# Fitting a minibinder to glutaredoxin

The glutaredoxin surface covered by this 70-residue minibinder consisted mainly of two helical stretches and the tail of the chain. It offered a patch of nonpolar side chains, with charged residues around it.

Target sequence: MKQALVYSNGSQECERAKMVLEACGQEVREFLLGADFSDRQFRAEFGSEAEYPQVAIGLNHRGTLKETLKFMSDTGMFV

Starting binder: MKEKYTKKEFIEEMKEHMKKKGVSSNLIKVFVKMIEEKDNDVFDIEEFGDGFSSDNADIVYLIFYFLIKN

At the outset, the binder's second helix lay along the target's Arg16, Met19, Val20, Ala23 and Cys24. Its third helix and the preceding loop covered the target's Leu65, Lys66, Leu69, Lys70 and Ser73, and both binder helices reached Phe78 in the target's tail. All structures and binding effects here were computed from models of the complex, not measured.

## 1. Lysine in place of Ser24

Putting lysine in place of the binder's Ser24 gave a predicted gain over the starting design. The loop serine had only grazed the target's Ala23 and Phe78. Lysine rested against the target's Cys24 and Val79, hydrogen-bonded to the backbone of Met77 and Val79, and formed a main-chain hydrogen bond with Phe78. Its length probably helped it reach the tail's exposed backbone. This variant became the current lead.

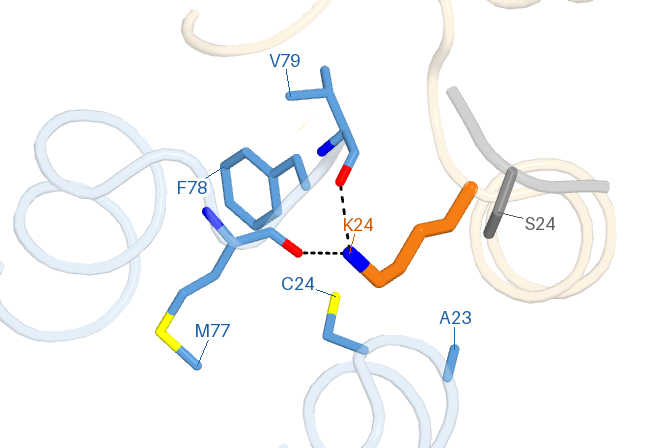
Lysine (orange) in place of binder Ser24 (gray), with the target's Ala23, Cys24, Met77, Phe78 and Val79 in blue. Each close-up shows one of several predicted models, with close polar atoms joined by dashes; the description keeps to bonds found in a majority of the models.

## 2. Valine in place of Phe66

With valine in place of Phe66, predicted affinity stayed about the same, and the current lead was kept. The ring, on the third helix, had touched the target's Leu69, Lys70, Ser73 and Phe78, whereas valine found no lasting partner. The binder shifted, and its Asp58 gained a hydrogen bond to target Ser73, so rearrangement may have offset the loss.

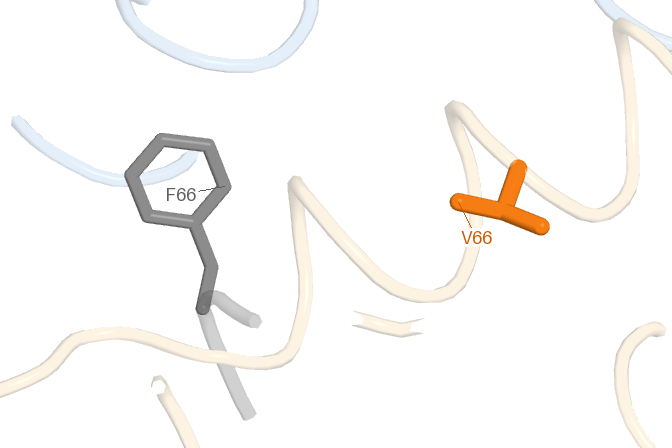
Valine in place of Phe66, with the old binder superimposed on the new pose and no target residue close enough to draw.

## 3. Arginine in place of Lys24

Arginine in place of Lys24 made little difference in silico. It kept the hydrogen bonds to the backbone of the target's Met77 and Phe78, lost the one to Val79, and added packing against Phe78. Either long, positively charged side chain seemed to suit the tail. Lysine stayed.

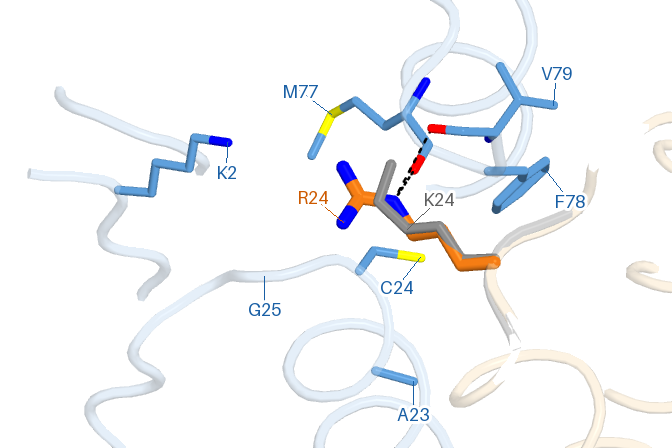
Arginine in place of Lys24, near target residues including Cys24, Met77, Phe78 and Val79.

## 4. Glutamine in place of Glu37

Glutamine in place of Glu37 was predicted to be roughly neutral and was not adopted. On the second helix, a salt bridge to target Arg16 became a hydrogen bond to the same residue, suggesting that the negative charge added little there.

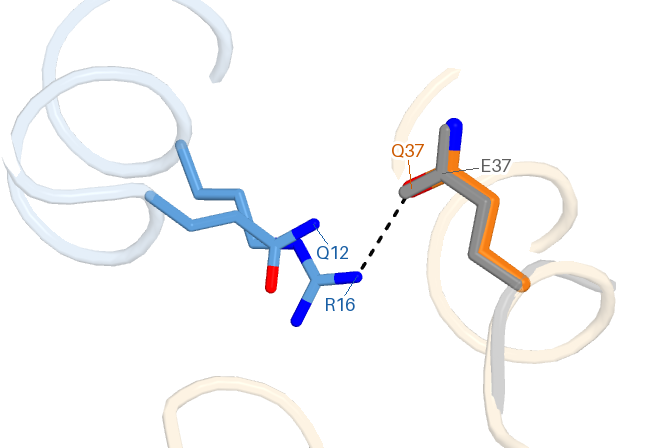
Glutamine in place of Glu37, with the target's Gln12 and Arg16.

## 5. Methionine in place of Leu27, asparagine in place of Phe52

A variant with methionine in place of Leu27 and asparagine in place of Phe52 underperformed the current lead in silico and was dropped. Methionine, on the second helix, retained leucine's contacts with the target's Ala23, Cys24 and Phe78 but missed Val20. In the loop, asparagine gave up both the packing and the backbone hydrogen bond that phenylalanine had made with target Lys66. Either replacement, or both, could have been responsible.

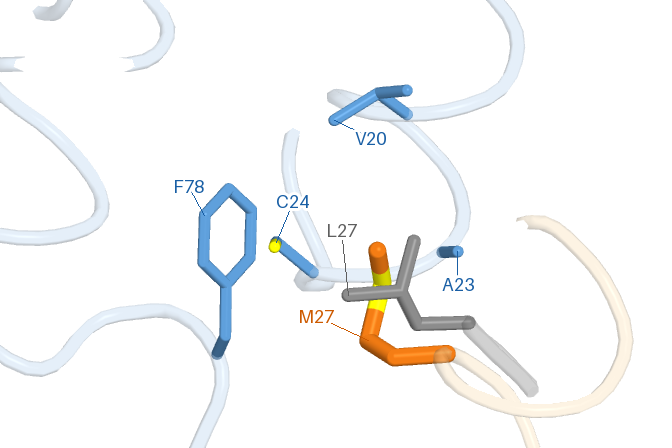
Methionine in place of Leu27, with the target's Val20, Ala23, Cys24 and Phe78.

## 6. Glutamine in place of Val23

Glutamine in place of Val23 was expected to hurt, so valine remained. Both residues merely brushed the target's Phe78 and Val79. The binder moved, however, and its Lys24 lost the hydrogen bond to target Met77 while its Phe52 let go of target Lys66. Valine may have mattered by shaping the loop that carried Lys24.

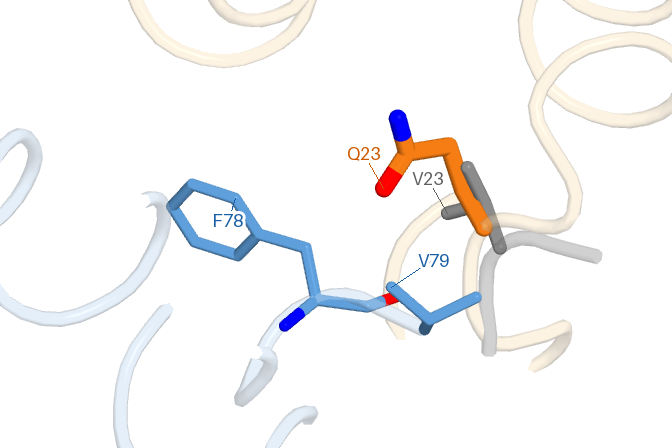
Glutamine in place of Val23, beside the target's Phe78 and Val79.

## 7. Tyrosine in place of Ile59

Predicted affinity increased with tyrosine in place of Ile59. Isoleucine, on the third helix, had contacted the target's Glu13, Arg16 and Leu65, yet tyrosine made no consistent contact at all. The binder settled differently: its Asp58 formed a salt bridge with target Lys70 and its Tyr61 met target Leu69, while its Glu37 and Phe52 lost their links to the target's Arg16 and Lys66. The benefit presumably came from this new seating, and the variant became the current lead.

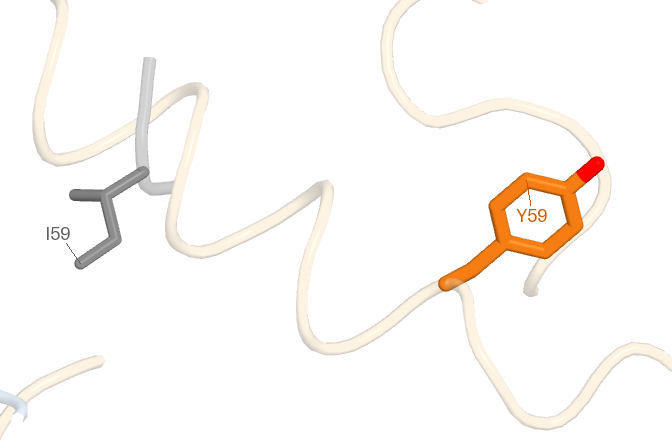
Tyrosine in place of Ile59, with the old binder overlaid on the new pose and no target residue near enough to show.

## 8. Valine in place of Leu27

Valine in place of Leu27 brought a predicted loss and was discarded. The shorter side chain still touched the target's Ala23 and Phe78 but no longer reached Val20 or Cys24. The binder also shifted, breaking the hydrogen bonds from its Lys24 to the target's Met77 and Val79. Leucine's reach appeared to matter on this nonpolar patch.

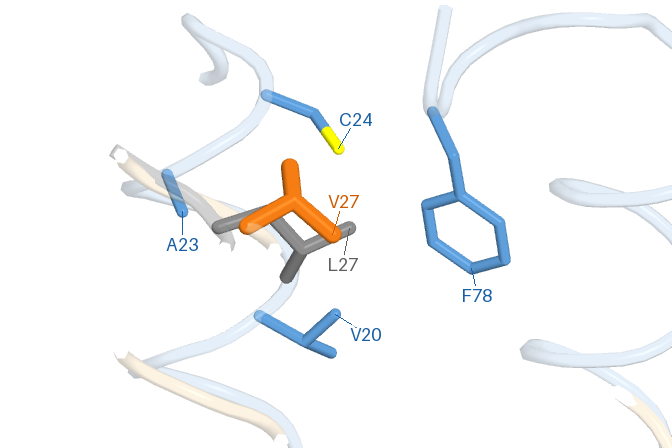
Valine in place of Leu27, facing the target's Val20, Ala23, Cys24 and Phe78.

## 9. Lysine in place of Asp58

Lysine in place of Asp58 was expected to help, and this variant took over as the current lead. The loop aspartate had formed a salt bridge with target Lys70 but also sat near the negatively charged target Asp74. Lysine instead made a backbone hydrogen bond with target Ser73. That bond and the relief of charge repulsion plausibly outweighed the lost salt bridge.

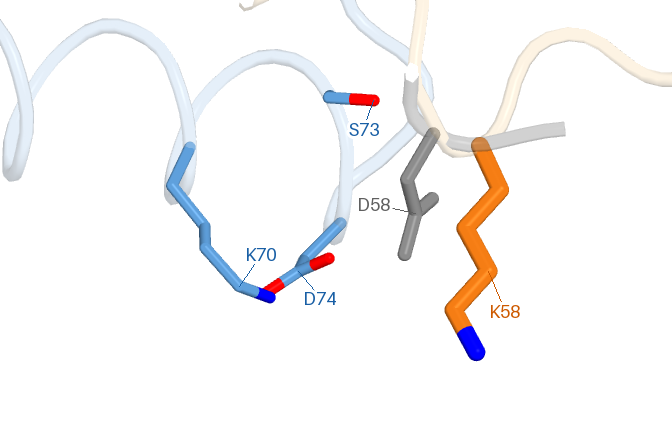
Lysine in place of Asp58, with the target's Lys70, Ser73 and Asp74.

## 10. Phenylalanine in place of Gly22, tryptophan in place of Asn26

Combining phenylalanine in place of Gly22 with tryptophan in place of Asn26 caused a large predicted loss, and neither was kept. The loop glycine had skimmed the target's Phe78 and Val79, and the second-helix asparagine had leaned on target Ala23. The new complex could not be modelled reliably, so its contacts offered no explanation. Crowding by either ring, or the loss of glycine's flexibility, was a possible cause.

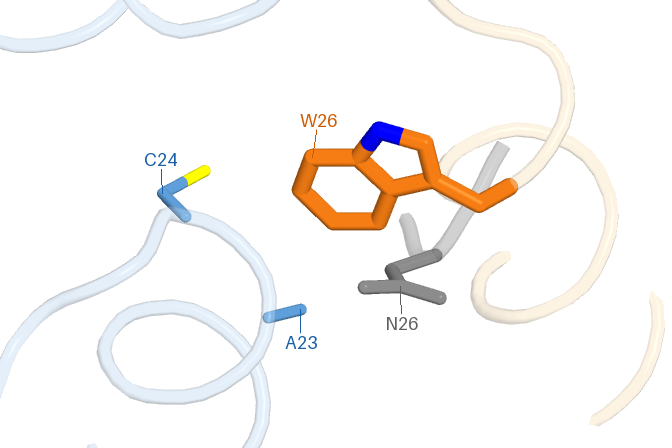
Tryptophan in place of Asn26, with the target's Ala23 and Cys24.

## 11. Methionine in place of Tyr61

With methionine in place of Tyr61, predicted affinity decreased sharply. From the third helix, tyrosine had spanned the target's Lys66, Leu69, Lys70, Ser73 and Phe78. Methionine held none of these steadily, and binder Lys58 lost its hydrogen bond with target Ser73. A flexible chain was apparently a poor substitute for the broad ring, which was retained.

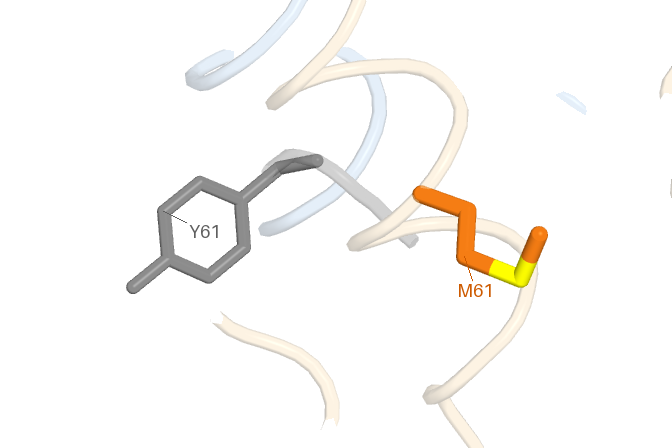
Methionine in place of Tyr61, with the old binder aligned to the new pose and no target residue within drawing range.

## 12. Valine in place of Leu27, with Lys58 present

Valine in place of Leu27 was tried again, now on the current lead carrying Lys58, and underperformed badly in silico. Contact with the target's Val20 and Cys24 again disappeared, the binder moved, and its Lys24 lost the hydrogen bond to target Met77. Binder Val23 and Phe31 picked up contacts with target Phe78, but these evidently did not compensate. Leucine stayed.

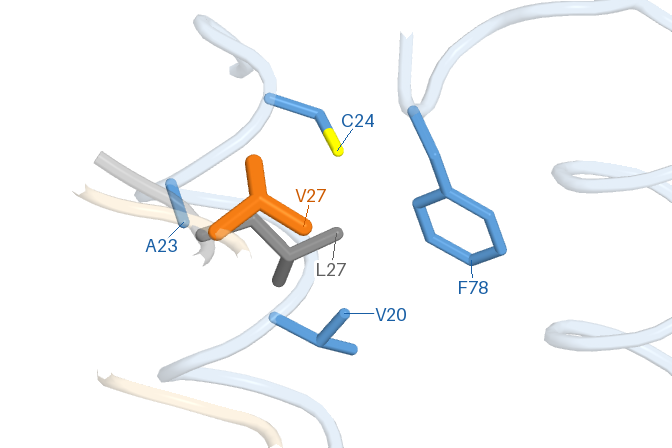
Valine in place of Leu27, alongside the target's Val20, Ala23, Cys24 and Phe78.

## 13. Alanine in place of Val23

A steep predicted loss ruled out alanine in place of Val23. Like valine, alanine hardly touched the target's Phe78 and Val79. Nearby, though, binder Lys24 stopped packing against those residues, and binder Leu27 lost target Val20. Together with the glutamine result, this suggested that valine helped position its neighbours.

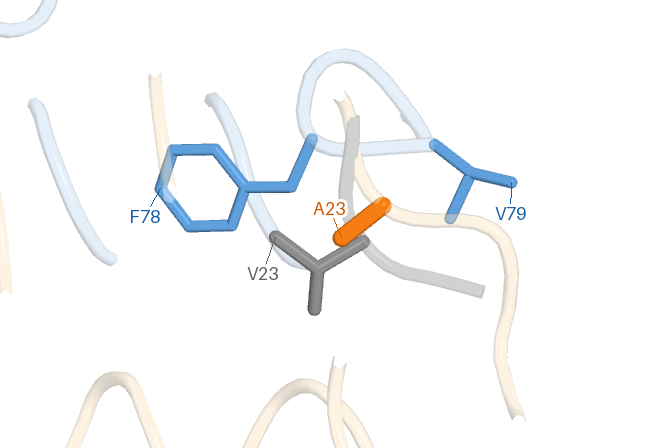
Alanine in place of Val23, near the target's Phe78 and Val79.

## 14. Isoleucine in place of Leu27

Isoleucine in place of Leu27 was expected to hurt considerably and was set aside. It kept the target's Ala23, Cys24 and Phe78 but lost Val20, and a shift of the binder loosened the hold of its Lys24 on the tail. Because isoleucine and leucine are the same size, shape was the likely issue. Methionine and valine had also missed target Val20.

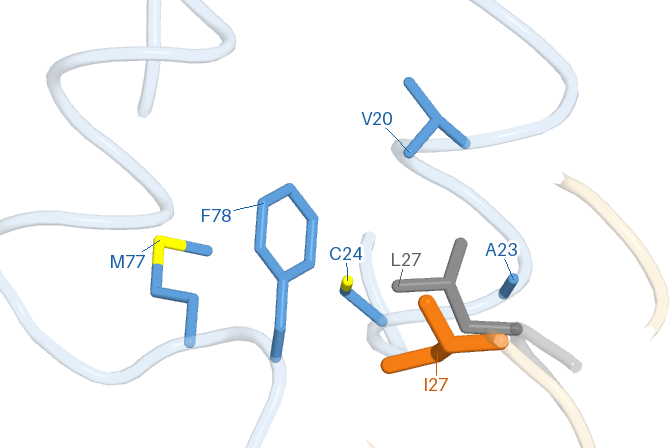
Isoleucine in place of Leu27, with the target's Val20, Ala23, Cys24, Met77 and Phe78.

## 15. Isoleucine in place of Tyr61

Predicted affinity fell far below that of the current lead with isoleucine in place of Tyr61, so tyrosine remained. Isoleucine preserved contact with the target's Leu69, Lys70, Ser73 and Phe78, though not Lys66. Binder Lys58 lost its bond with target Ser73, as it had with methionine here, and binder Ile68 parted from target Leu69. Nonpolar contact alone seemed insufficient at this position.

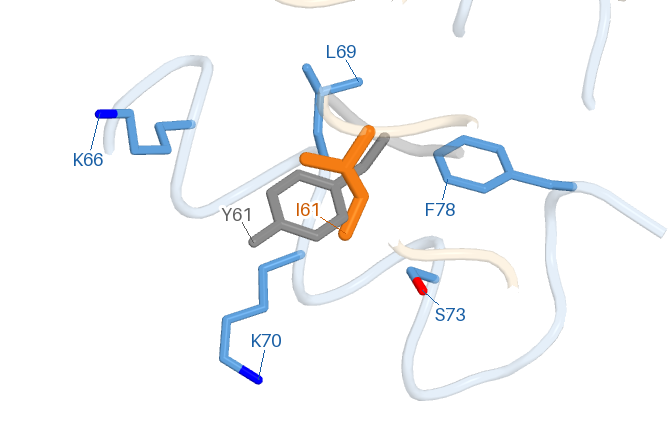
Isoleucine in place of Tyr61, with the target's Lys66, Leu69, Lys70, Ser73 and Phe78.

## 16. Methionine in place of Lys21, serine in place of Ala57

The variant with methionine in place of Lys21 and serine in place of Ala57 outperformed the current lead in silico, and both replacements were kept. Position 21, on the first helix, only grazed target Val79 before and after. In the loop, alanine's backbone hydrogen bond with target Ser73 gave way to faint contact with Ser73 and Val79. Binder Met34 gained packing against target Met19, but the contacts did not clearly explain the gain, and neither replacement was tested alone.

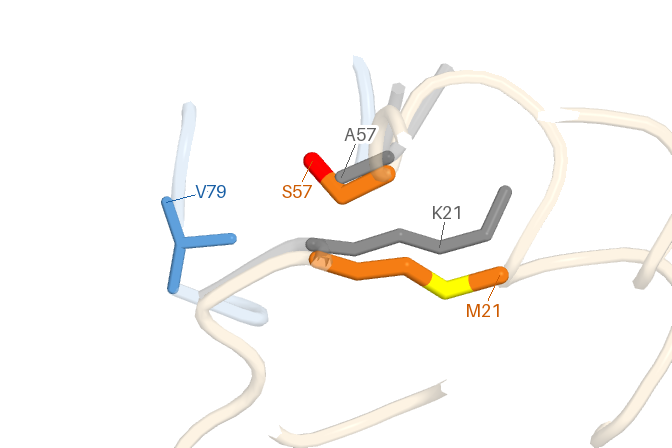
Serine in place of Ala57 and methionine in place of Lys21, with target Val79.

## The resulting design

That last variant was the best overall, with a large predicted gain over the start. It carried Met21, Lys24, Ser57, Lys58 and Tyr59, and its interface was modelled with confidence.

Final binder: MKEKYTKKEFIEEMKEHMKKMGVKSNLIKVFVKMIEEKDNDVFDIEEFGDGFSSDNSKYVYLIFYFLIKN

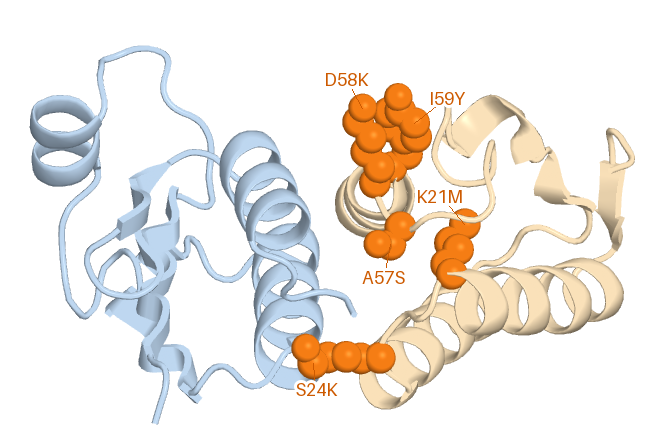
The whole final complex, with the target pale blue, the binder pale orange and the side chains that differ from the start as orange spheres.

## What this target wants from a binder

The predictions favored three binder anchors. Position 24 called for a long, basic side chain, lysine or arginine, to engage the backbone of the target's tail. Position 27 called for leucine, spanning the target's Val20, Ala23, Cys24 and Phe78. At position 61, tyrosine's ring lay across the target's Leu69, Lys70, Ser73 and Phe78 and fared far better than methionine or isoleucine.

In support, the models preferred valine at binder position 23, lysine over aspartate at 58 near target Asp74, and tyrosine at 59, which seemed to act through the binder's overall placement. The final interface also included nonpolar packing by binder Phe64, Tyr65 and Ile68 and a salt bridge from binder Lys69 to target Glu13, though none of these positions was varied.

The predictions argued against valine or isoleucine at binder position 27, glutamine or alanine at 23, giving up the ring at 61, and adding bulky aromatics at 22 and 26 together.